Side-chain swaps in a nanobody designed against CheW

The target was the chemotaxis protein CheW from Halobacteriaceae: MAAVAAYQVLEFELGGKRYCVALEAVDEIVTNENEITEIPQAPAEVVGVTDLRGETTTIIDPRRALGLSTGAEAKYVVVFATDEEPIGWLIEDVSQVAAHEERALDESVATDAVNGVFKREETFSIWVDPTSIHDTALEAT

The starting binder was this nanobody: QVQLQESGGGLVQAGGSLRLSCAASGSTISNLNVGWYRQAPGKQREFVAISLTRHTIYAGSVKGRFTISRDNAKNTVYLQMNSLEPEDTAVYYCNVVVGVNDYWGQGTQVTVSA

The site lay mostly on CheW's strands, around Gln8, Asp27 to Thr31, Tyr76 and Val94 to Ala99, with residues numbered sequentially along each chain. The nanobody's CDR2 loop met the stretch beginning at target Asp27, while CDR3 reached target Gln8, Ala99 and the N-terminal loop. The framework also took part, with binder Tyr37 and Arg45 at target Gln96, and binder Phe47 against target Tyr76 and Val94. All structures and binding effects here were computed, and would need experiments to confirm them.

The first variant changed binder Asn33 to Thr, in CDR1, and the predicted effect was negative. Asparagine had only grazed target Leu23, and with threonine the nanobody could not be placed reliably. So faint a contact did not explain the setback, and the starting design was retained.

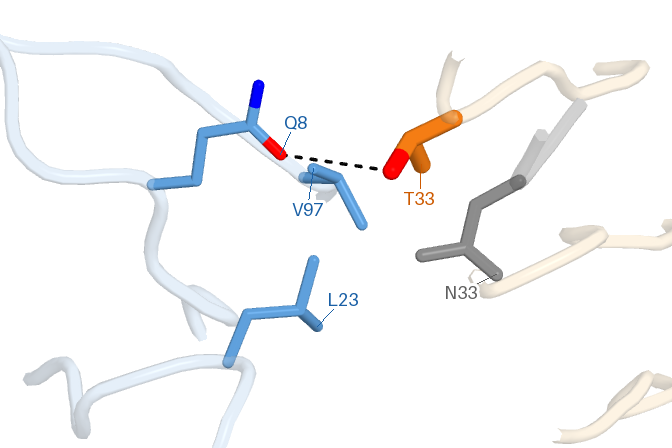
Binder Asn33 to Thr, with the old side chain in gray, the new one in orange, and target Gln8, Leu23 and Val97 in blue. These views use one predicted model apiece and draw its polar contacts as dashes; the discussion ignores those that don't recur across predictions.

Swapping binder His55 to Val in CDR2, together with Asn101 to Phe in CDR3, had a strongly negative predicted effect. The histidine had rested against target Glu28, while the asparagine had just brushed target Ala99. No dependable complex emerged. Valine may have been too short, or phenylalanine too bulky, but the two swaps could not be judged separately.

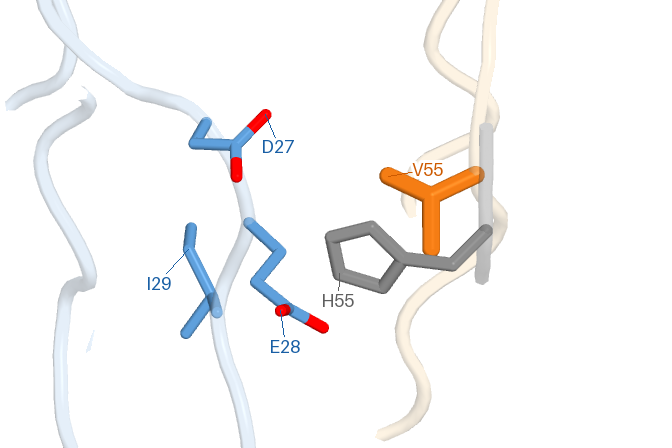
Binder His55 to Val, beside target Asp27, Glu28 and Ile29.

For binder Ile50 to Val, in CDR2, the predicted effect was negative. Isoleucine had lightly touched target Val94 and Val97. The smaller valine settled against target Val97, but the binder's own Val97 lost its contact with that residue. One hydrophobic contact seemed to have been traded for a more useful one, and the swap was dropped.

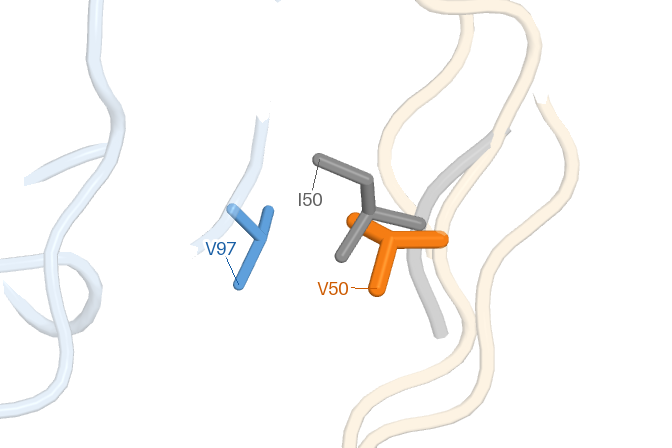
Binder Ile50 to Val near target Val97, with the old binder overlaid on the new pose.

The next variant combined binder Asn33 to Ser with Val97 to Leu, in CDR3, and its predicted effect was strongly negative. Asn33 had been at the fringe of target Leu23, whereas the valine had nestled among target Gln8, Val97 and Ala98. The variant had no trustworthy binding geometry, leaving it unclear whether one swap or the pairing was responsible.

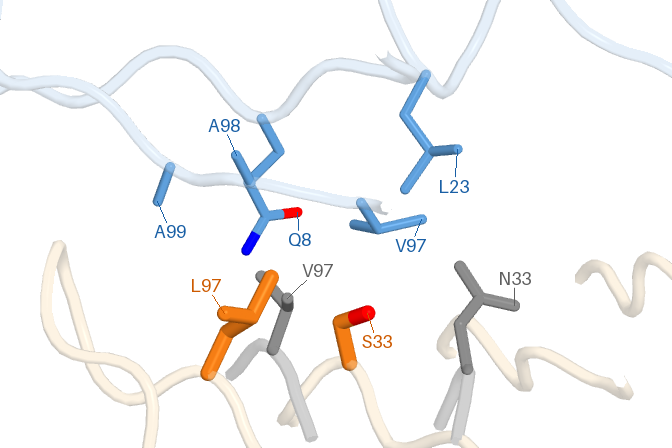
Binder Asn33 to Ser and Val97 to Leu, with target Gln8, Leu23 and Val97 to Ala99.

Changing binder Ile57 to Val, in CDR2, gave a positive predicted effect. Isoleucine had pressed against target Ile29, Val30 and Tyr76, while valine, one carbon smaller, kept only Ile29. The contacts alone did not explain the gain, though less bulk may have let the neighboring surfaces fit more comfortably. This became the best design so far.

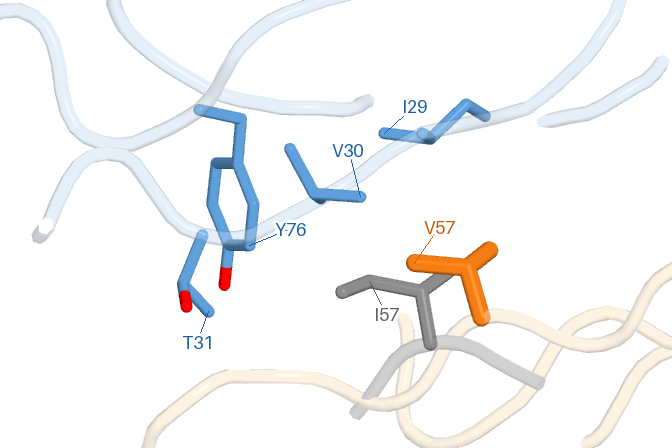
Binder Ile57 to Val, among target Ile29, Val30, Thr31 and Tyr76.

On that background, binder Val100 to Asn, in CDR3, was strongly negative in its predicted effect. The valine had lain against target Ala6 and Glu101, and the variant found no convincing position on CheW. An amide is costly to bury without hydrogen-bond partners, which may have made asparagine a poor match here.

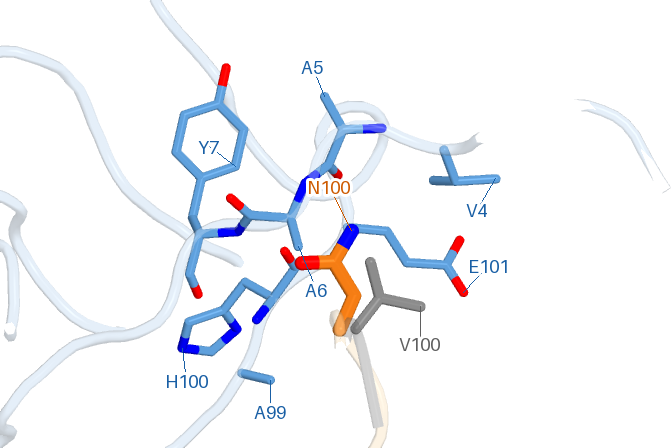
Binder Val100 to Asn, overlaid on the earlier design's pose, near target Val4, Ala6 and Glu101.

Binder His55 to Phe and Asp102 to Glu came together, and the predicted effect was positive. Histidine had contacted target Glu28 and hydrogen-bonded to the Ile29 backbone. Phenylalanine gave up that bond but spread its ring along target Val26 through Ile29. In CDR3, glutamate preserved the aspartate's contacts with the target: packing at Ala98, a hydrogen bond to the Ala99 backbone and a salt bridge with Arg120. The longer side chain also hydrogen-bonded to target Gln96.

Elsewhere, binder Asn33 gained a hydrogen bond to target Gln8, and binder Arg54 gained one to the target's Val26 backbone, while binder Val97 lost touch with target Ala98 and Ala99. Broader packing and longer reach could both have helped, though neither was isolated. Both swaps joined the best design so far.

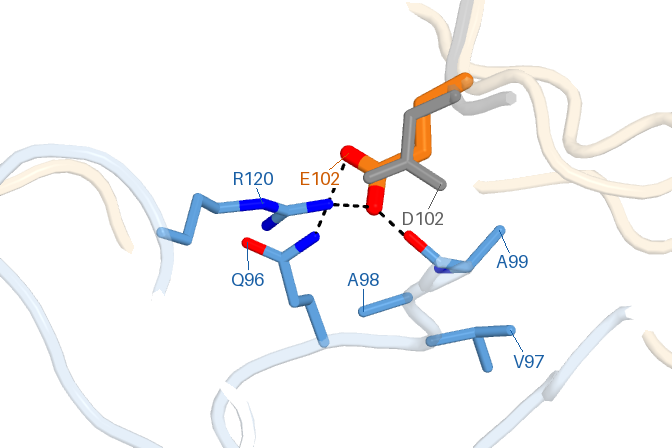
Binder Asp102 to Glu, with target Gln96 to Ala99 and Arg120.

A strongly negative predicted effect followed when binder Phe55 to Ala was paired with Val97 to Phe. The resulting complex was too uncertain to interpret. Alanine removed the ring that had covered target Val26 through Ile29, while the new phenylalanine may have crowded the space beside target Gln8 and Val97. Either could have done the damage.

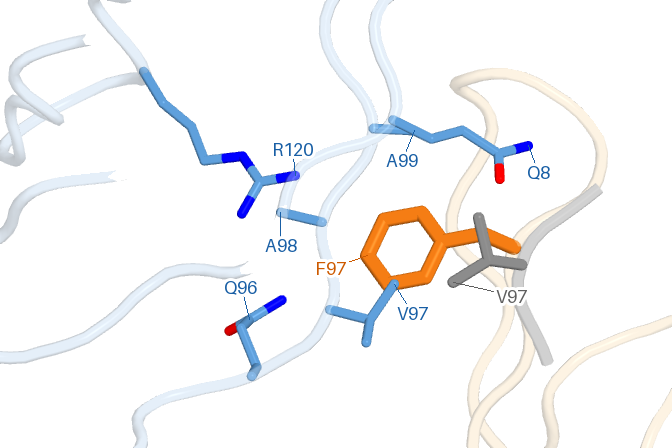
Binder Val97 to Phe, overlaid on the earlier design's pose, near target Gln8, Val97 and Ala98.

With binder Arg54 to Lys, in CDR2, the predicted effect was neutral. Arginine had formed a salt bridge with target Asp27 and a hydrogen bond to the Val26 backbone, whereas lysine scarcely reached Asp27. Perhaps those bonds contributed little, or a nearby positive charge sufficed. Arginine stayed.

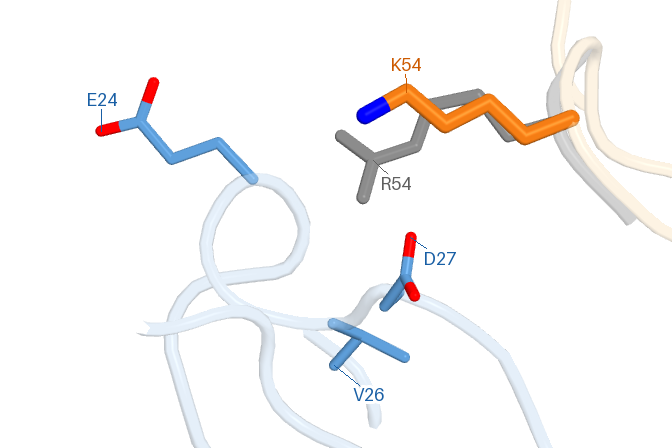
Binder Arg54 to Lys, beside target Glu24, Val26 and Asp27.

Another variant carried binder Thr56 to Met, in CDR2, and Val100 to Leu, with a strongly negative predicted effect. Threonine had made no consistent contact, and methionine only skimmed target Ile29. Leucine kept target Ala6 but exchanged Glu101 for Val4. Meanwhile, binder Val57 picked up target Tyr76, and binder Glu102 lost its hydrogen bond to target Gln96. The larger leucine may have shifted CDR3, although methionine could not be excluded as the cause.

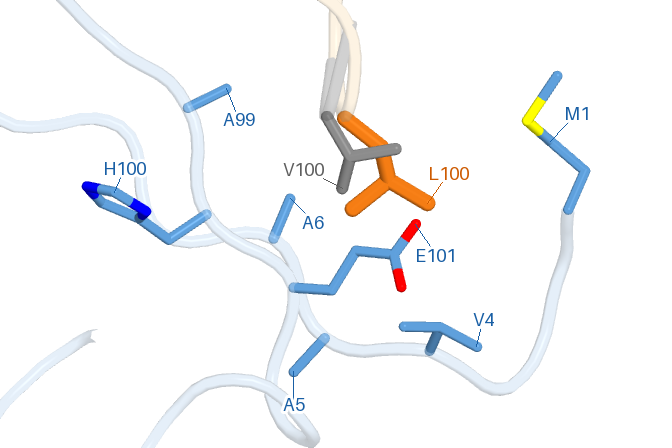
Binder Val100 to Leu, with target residues including Val4, Ala6 and Glu101.

The predicted effect of binder Glu102 to Val, made alone, was strongly negative. Valine made only glancing contact with target Ala98 and Ala99, losing the Arg120 salt bridge and the hydrogen bonds to Gln96 and the Ala99 backbone. Binder Arg45 also lost its bond to target Gln96. This suggested that the carboxylate anchored a polar network that a hydrocarbon side chain could not sustain.

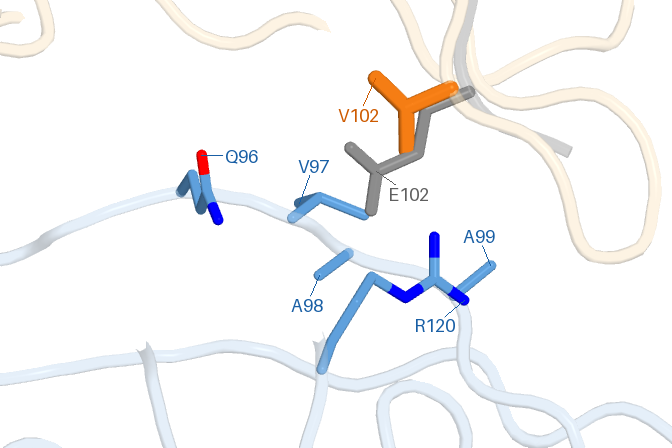
Binder Glu102 to Val, facing target Gln96 to Ala99 and Arg120.

Trimming binder Val100 to Ala left the prediction essentially unchanged. Alanine still sat against target Ala6 but no longer reached Glu101, so a small nonpolar contact appeared sufficient. The best design so far kept its valine.

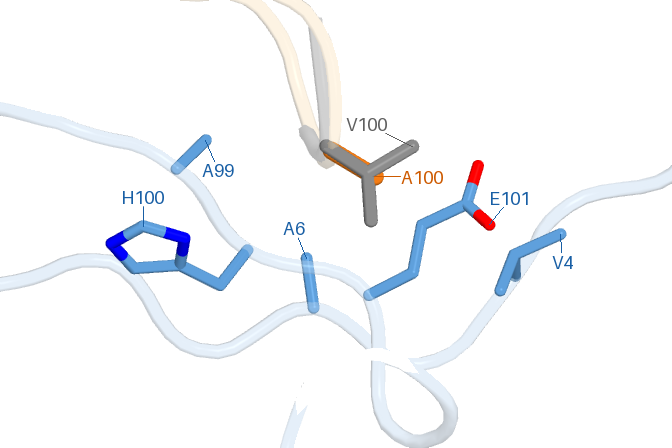
Binder Val100 to Ala, near target Val4, Ala6 and Glu101.

Binder Asn33 to Thr was then tried on the best design so far, and the predicted effect was positive. The hydrogen bond to target Gln8 gave way to packing against target Val97, a plausible partner for threonine's methyl group. Binder Arg54 also gained a hydrogen bond to the target's Leu23 backbone. The same swap had been unfavorable in the starting design, so the intervening changes at binder positions 55, 57 and 102 had presumably altered how this residue met CheW. This time it was carried forward.

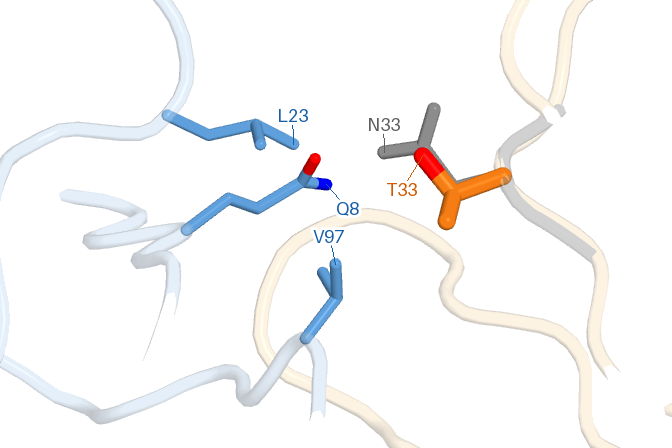
Binder Asn33 to Thr, with target Gln8, Leu23 and Val97.

Together, binder Val97 to Leu and Val100 to Ala had a neutral predicted effect. Leucine retained target Gln8 and Val97 and added Ala98, while alanine maintained target Ala6 and Glu101. Binder Thr33 and Ile50 gained packing against target Leu23 and Val97, respectively, but binder Glu102 lost its bond to target Gln96. The gains and the loss may have cancelled, and neither swap was kept.

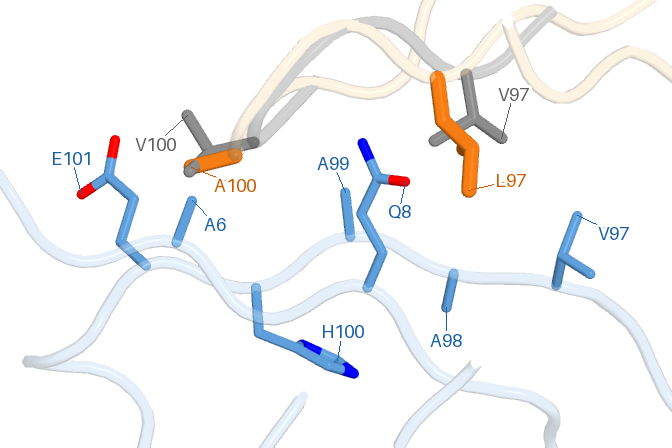
Binder Val97 to Leu and Val100 to Ala, with target Ala6, Gln8 and Val97 to Glu101.

For binder Gly99 to Met, in CDR3, the predicted effect was negative. The backbone hydrogen bond to target Gln8 survived, but the new side chain added no contact, and binder Val100 lost its hold on target Glu101. Glycine may have allowed a loop shape that methionine disfavored, and it stayed in place.

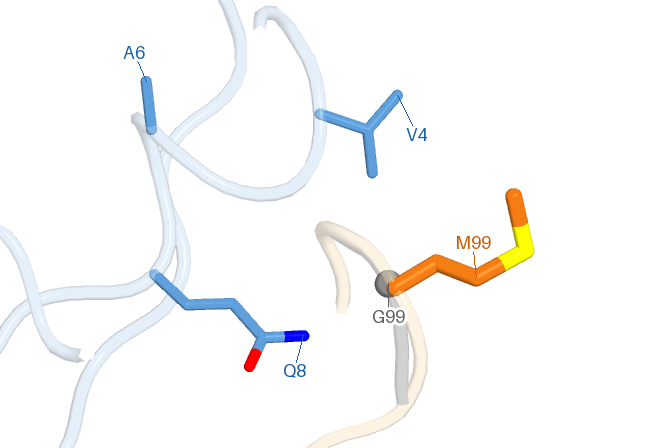
Binder Gly99 to Met, beside target Val4, Ala6 and Gln8.

The best design overall carried Asn33 to Thr, His55 to Phe, Ile57 to Val and Asp102 to Glu. Their combined predicted effect was strongly positive relative to the start, and the interface was modelled with confidence.

Its sequence was: QVQLQESGGGLVQAGGSLRLSCAASGSTISNLTVGWYRQAPGKQREFVAISLTRFTVYAGSVKGRFTISRDNAKNTVYLQMNSLEPEDTAVYYCNVVVGVNEYWGQGTQVTVSA

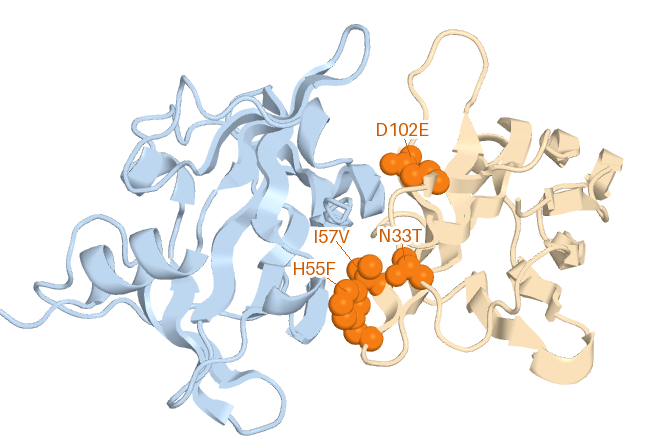
The whole final complex, with CheW in pale blue, the nanobody in pale orange, and side chains that differ from the start as orange spheres.

Against this face of CheW, the predictions favored an acidic residue at binder position 102, with glutamate linking target Gln96, the Ala99 backbone and Arg120. They favored it alongside an aromatic Phe55 over target Val26 through Ile29, a compact Val57 against target Ile29 and, once those were present, Thr33 against target Val97. The binder's framework contacts, including Tyr37, Arg45, Phe47 and Lys63, appeared in both the starting and final designs but were never varied.

Elsewhere in the binder, the predictions favored glycine at position 99 and a small nonpolar residue at 100. They tolerated lysine at 54, and leucine at 97 in one combination. The clearest things to avoid were a hydrophobic replacement for the acid at 102, asparagine at 100 and methionine at 99. Small residues at 55, phenylalanine at 97 and leucine at 100 also looked risky, although each had appeared only alongside another swap.